User: The target is a phage tail protein from Erysipelotrichales.

Target sequence: MNIEYIVKLDGRILPHVTACTSGINDLVSDKSGRITASGKMVRYMIDRIPSLKLEFAVMPQEEMQPLLESLAKPSFEVEWFVPELGVYKKQQFYCGEHVPKIKSTSPLLYDAMSIELIPYEGSKGW

Starting minibinder: SPQFRQLSIPEQREYADRMNKSVKIVLRVAKEDGDKDLARESSARLDVLADLYKELRAREAAQ

Structure prediction before any mutation:
Amino acid sequence: MNIEYIVKLDGRILPHVTACTSGINDLVSDKSGRITASGKMVRYMIDRIPSLKLEFAVMPQEEMQPLLESLAKPSFEVEWFVPELGVYKKQQFYCGEHVPKIKSTSPLLYDAMSIELIPYEGSKGW
Amino acid sequence: SPQFRQLSIPEQREYADRMNKSVKIVLRVAKEDGDKDLARESSARLDVLADLYKELRAREAAQ
């Protein structure tokens, strides 16, 4: 069940989180590439960039509205569990997309939603 | 769970109260609309919340 998906945004617990997908992506230099003469791949690592995707259950307007207001901010602090480290981390993110779909009216309910959170900075050498 | 260790007991109760209220609304609408999958999911979420309330009551009584 979703108790293990406690995610905080600006210190507040996000409602109805059904999945929290945490990943790490390598940022490599433009100097990286395959050497034509040997075919060898050369990668110059600059940083490791966290990635975060959240999925939400169907929820009513009273829960969806403050969520959307928070996601619309230019940036916000997210605290989430990083599987590679076994601990929680906090970083500044913004939301790449948030597309609520009405499921029902009277009362107003929204379909399950998925969002991607994009970090402003890399891992800072975690 | 390790995530819940970060929350105080009052914070856990506040979260549970919010979720319980919201999930009951979703369940009512799912039943009215004949959405059996959503009703089943919502009922399962209420069962988890009921277990959480039992644990919270026990911990609160021990305080």
């Amino acid at each position: 069940m979703n108790i293990e998906y406690i995610v905080k945004l600006d210190g507040r617990i996000l409602p109805h989180v059904t999945a929290c997908t945490s990943g790490i992506n390598d940022l490599v230099s433009d100097k990286s590439g395959r050497i034509t003469a040997s075919g060898k791949m050369v990668r110059y690592m600059i940083d490791r960039i966290p990635s975060l995707k959240l999925e939400f259950a169907v929820m009513p307007q009273e829960e969806m509205q403050p969520l959307l207001e928070s996601l619309a901010k230019p940036s916000f602090e997210v605290e989430w569990f990083v599987p590679e480290l076994g601990v929680y981390k906090k970083q500044q993110f913004y939301c790449g997309e948030h597309v609520p779909k009405i499921k029902s009216t009277s009362p107003l309910l929204y379909d399950a939603m998925s969002i991607e959170l994009i970090p402003y900075e890399g891992s800072k050498g975690w | 769970s390790p995530q819940f260790r970060q929350l105080s007991i009052p914070e856990q109760r506040e979260y549970a109260d919010r979720m319980n209220k919201s999930v009951k609304i979703v369940l009512r609408v799912a039943k009215e609309d004949g959405d059996k999958d959503l009703a089943r999911e919502s009922s399962a979420r209420l069962d988890v919340l009921a277990d959480l309330y039992k644990e919270l009551r026990a911990r609160e009584a021990a305080q």

Expert: Every structure and effect on binding described here comes from computation, not experiment.

User: What does Q3->M/R18->F do to the binder?

Expert: It ranks worse than the start, which remains the template. M3 keeps Q3's contact with target Y88, adding a backbone hydrogen bond there and packing against I6, K8 and E79. F18 lies against target P15 and E63 but cannot form arginine's salt bridge to E63, a loss that may outweigh the added packing.

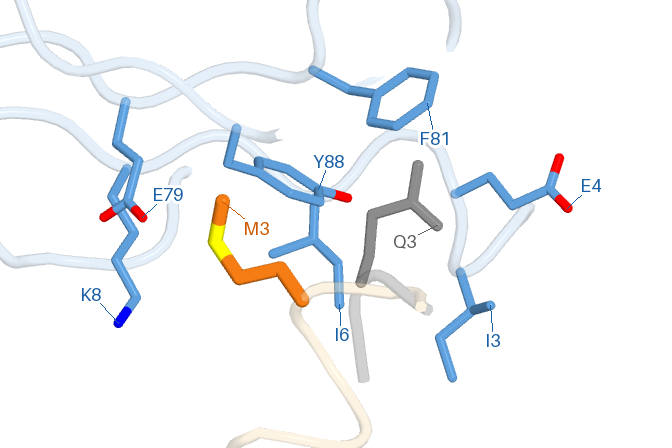
Q3->M near target I6, K8, E79 and Y88, with the old side chain gray, the new one orange and target residues blue. Each close-up shows one of several predicted models, with close polar atoms joined by dashes; the discussion ignores those that don't recur across predictions.

User: And I25->L/K31->R/D33->E?

Expert: This variant ranks better and becomes the template. I25 only grazes target P107 and L109, whereas L25 settles against P60 and P107. E33 preserves the hydrogen bond to target S104, and position 31 makes no lasting contact either way. Leucine's fit against the proline rings may explain the gain, which comes despite R18 losing its salt bridge.

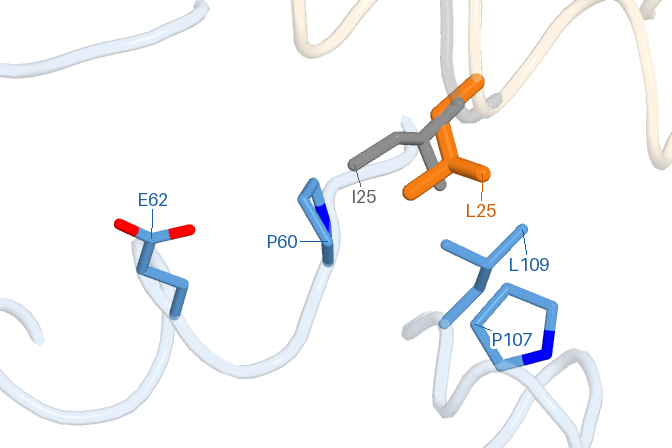
I25->L beside target P60, P107 and L109.

User: What about Q3->E/L25->E?

Expert: The pair is computed to be unfavorable. E3 gives up glutamine's packing against target F81 and Y88, while E25 keeps target P107 but loses P60. Carboxylates probably suit these nonpolar patches poorly, and R18's restored salt bridge to target E63 does not compensate.

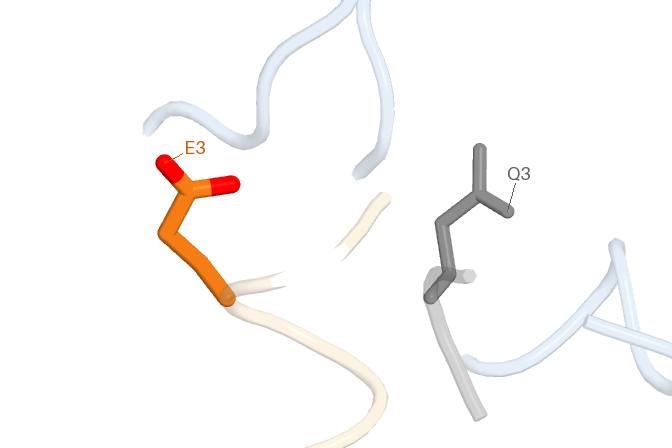
Q3->E, with the old binder overlaid on the new pose and no target residue near enough to draw.

User: How does Q3->S/S22->H/L38->M fare?

Expert: It scores far below the template, with no reliable placement on the target. In the template, Q3 touches target F81 and Y88, S22 sits against target P60 and hydrogen-bonds to E63, and L38 meets target V58 and K103. Histidine may be too bulky for serine's spot, but its effect is not isolated.

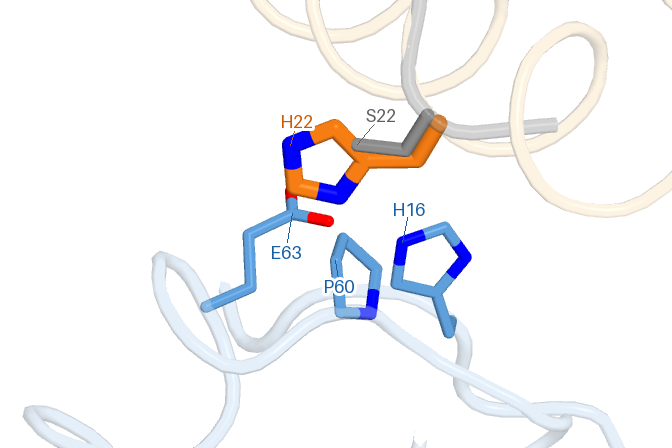
S22->H overlaid on the template's pose, near target H16, P60 and E63.

User: What happens with M19->S/S22->L/L38->W?

Expert: The variant comes out far behind in the prediction, and its pose is uncertain. Serine is probably too short to replace M19 against target P15 and H16. L22 has no hydroxyl for target E63, and tryptophan could crowd L38's site at target V58 and K103.

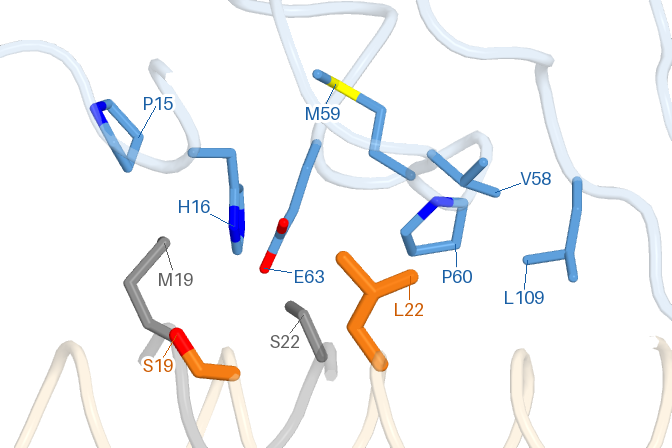
S22->L and M19->S near target P15, H16, P60 and E63.

User: And L7->E/E41->T/R45->L?

Expert: This ranks far worse, leaving no trustworthy pose. The template's L7 rests on target I6 and I13, an unpromising place for a charge, while E41 only brushes target T18 and A57. Leucine at 45 cannot reproduce arginine's salt bridge to target E4 or its hydrogen bond to H16, which may add to the cost.

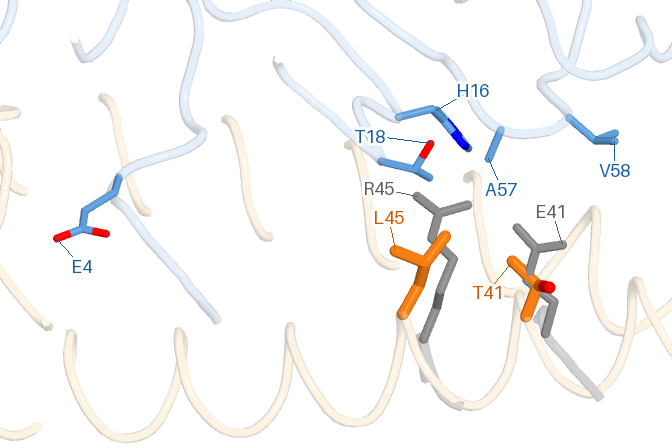
R45->L and E41->T near target E4, H16, T18 and A57.

User: What comes of L38->F/E41->L/R45->Q?

Expert: It is computed to be strongly unfavorable, and the new contacts cannot be established. Glutamine is polar but lacks R45's charge for target E4. Phenylalanine may fit target V58 and K103 less neatly than L38, and L41 removes a charge at the interface's edge.

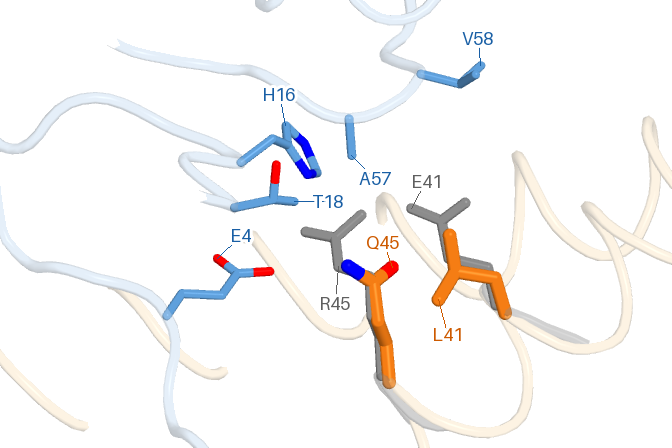
R45->Q and E41->L overlaid on the template's pose, near target E4, H16, T18 and A57.

User: How about S22->A/V29->L?

Expert: The pair scores far below the template, without a dependable pose. Alanine removes the hydroxyl that bonds to target E63, and leucine enlarges the side chain resting on target P107 and L109. Bulk alone cannot explain every variant at 22, so serine's hydrogen bond may matter, though L29 could be responsible here.

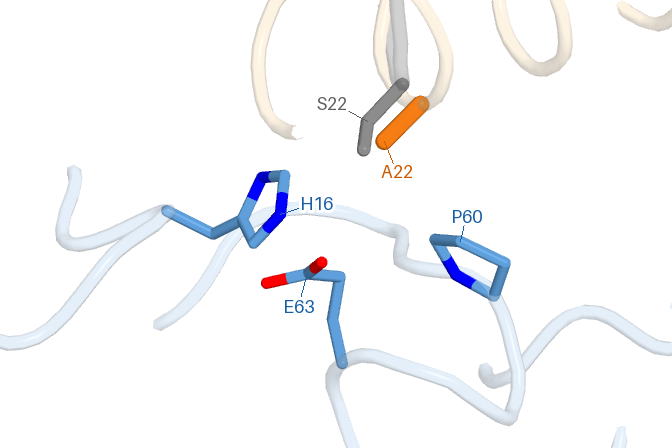
S22->A near target H16, P60 and E63.

User: And L7->A/R18->F/V23->A?

Expert: It ranks far worse, and its position on the target is unresolved. Alanine probably cannot cover target I6 and I13 as L7 does, while V23 only skims target H16. F18 removes a positive charge close to target R12, but any relief is insufficient.

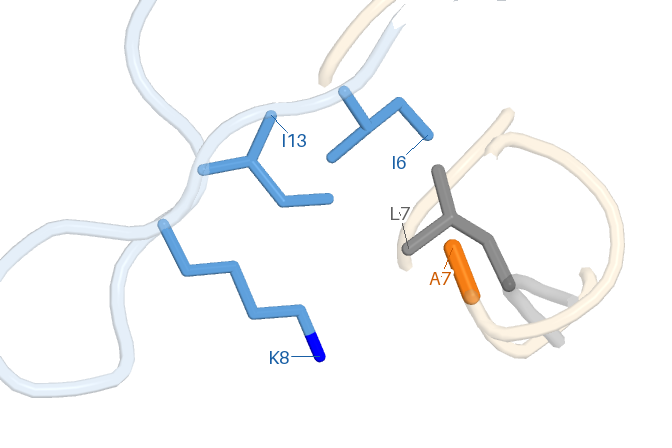
L7->A near target I6, K8 and I13.

User: What does Y15->T/V29->T/R45->I do?

Expert: In the prediction it falls far behind, with no settled pose. T15 is probably too short for tyrosine's hydrogen bond to target E4 and packing against I13. I45 cannot make arginine's polar links to target E4 and H16, and T29 brings a hydroxyl to valine's nonpolar site at target P107 and L109.

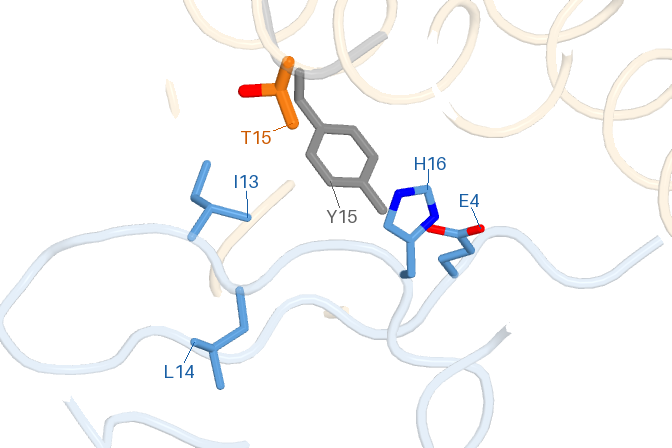
Y15->T overlaid on the template's pose, near target E4, I13 and H16.

User: And Q6->N/Y15->M/R18->F?

Expert: This variant ranks far worse. The shorter N6 loses target Y88, and M15 keeps target I13 but drops the hydrogen bond to E4. R45's salt bridge to target E4 and M19's contact with target P15 also go. These losses seem to outweigh new packing by F18 against target P15 and E63 and by L52 against target M1.

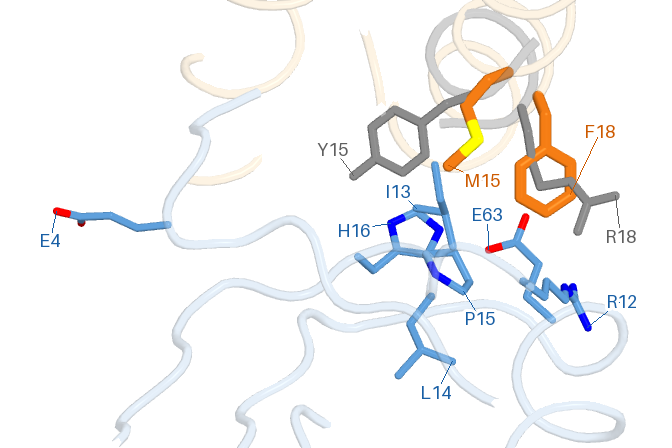
Y15->M and R18->F near target E4, I13, P15 and E63.

User: What about A16->L/K36->V?

Expert: It scores above the template and replaces it. Neither position holds a steady contact with the target before or after, so direct contacts do not explain the gain. Elsewhere, L49 and L52 now meet target E4 while F4 eases off target I6, perhaps reflecting a shift in the helices.

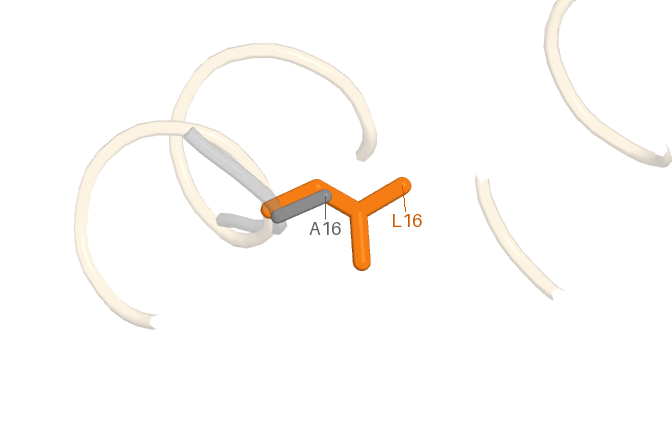
A16->L, with no target residue near enough to draw.

User: How does E11->D/V23->A/V26->F compare?

Expert: It comes out far behind the new template and cannot be placed reliably. Shortening E11 may break its salt bridge to target K8, and phenylalanine may overfill V26's site against target V58 and L109. V23 has little contact with target H16 to lose.

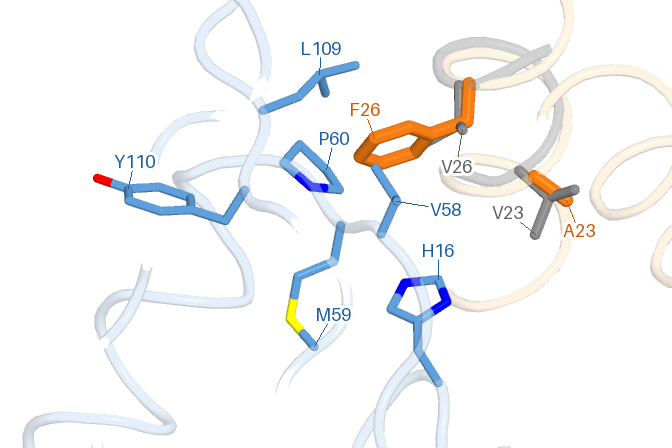
V26->F and V23->A overlaid on the template's pose, near target H16, V58 and L109.

User: And F4->I/R45->V/L49->R?

Expert: The variant ranks worse. V45 loses arginine's links to target E4 and H16, while R49 turns leucine's packing against E4 into a salt bridge. I4 trades a glancing contact with target I6 for packing against E4, and R18 gains bonds to target E63 and the I13 backbone. The new links apparently do not make up for what is lost.

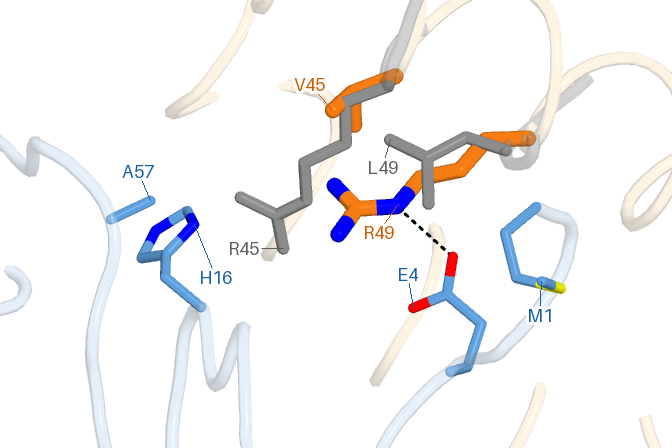
R45->V and L49->R near target M1, E4, H16 and A57.

User: What happens with Q3->Y/V26->I/R31->K?

Expert: It scores about level with the template, which stays. Y3 keeps target I6 and Y88 and adds F81, but loses glutamine's hydrogen bond to the I6 backbone. I26 keeps target V58 but not L109, and position 31 still has no lasting contact. Gains and losses may cancel.

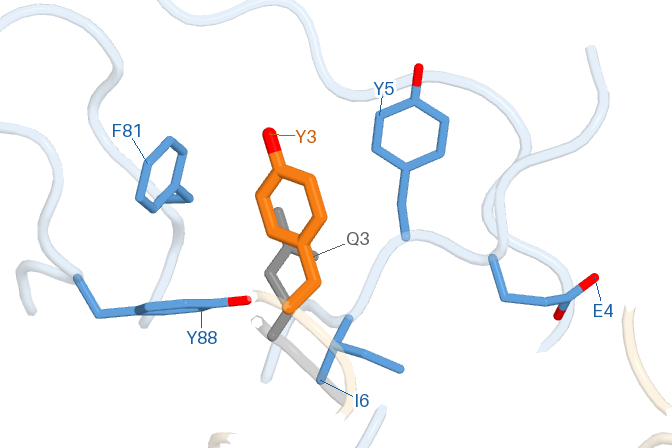
Q3->Y near target I6, F81 and Y88.

User: And Q3->M/R45->A/L52->M?

Expert: It ranks about the same and is not carried forward. M3 adds packing against target Y5 and F81, exchanging the hydrogen bond to I6 for a backbone one to Y88. M52 reaches target I3 as well as E4, while A45 touches target M1 instead of E4 and H16. Y15's hydrogen bond moves from target E4 to the I3 backbone, and S22 loses its bond to target E63. Broader packing may offset the polar losses, so R45 is not indispensable.

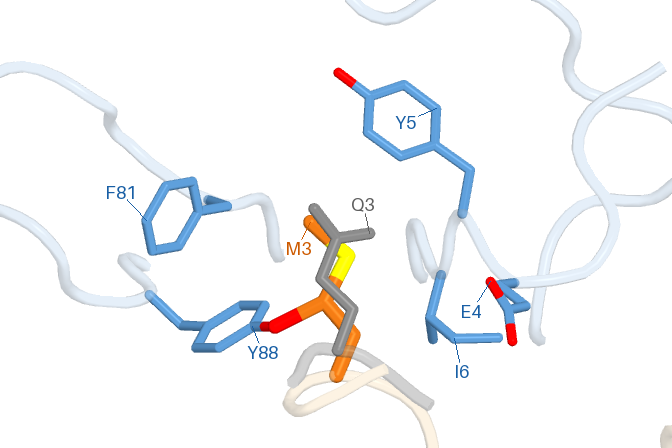
Q3->M near target Y5, I6, F81 and Y88.

User: Which design is best overall?

Expert: The template carrying A16->L/I25->L/K31->R/D33->E/K36->V, which ranks far better than the start and has a confidently predicted interface.

Final sequence: SPQFRQLSIPEQREYLDRMNKSVKLVLRVAREEGDVDLARESSARLDVLADLYKELRAREAAQ

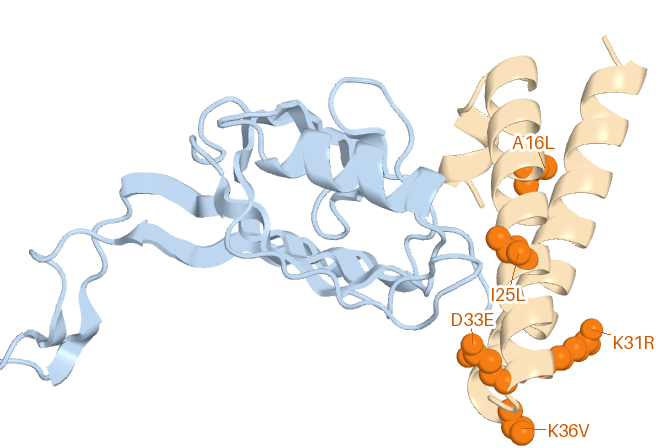
The final complex, with the target pale blue, the binder pale orange and side chains that differ from the start as orange spheres.

User: What does this target want from a binder?

Expert: The predictions favor moderately sized nonpolar side chains: binder L25, V26, V29 and L38 over target V58, P60, P107 and L109, binder L7 on target I6 and I13, and binder M19 on target P15 and H16. Around these, they favor polar partners: binder Y15 and R45 for target E4, a small S22 for target E63, E11 for target K8, E33 for target S104 and D35 for target K103. Binder L16 and V36 are favored as a pair without steady target contact.

They disfavor variants with acids at binder positions 3, 7 or 25, bulky residues at 22, 26 or 38, or a replacement for Y15. Losing R45 is tolerated only alongside extra packing elsewhere. Because the edits come in groups, each single-position preference remains an inference.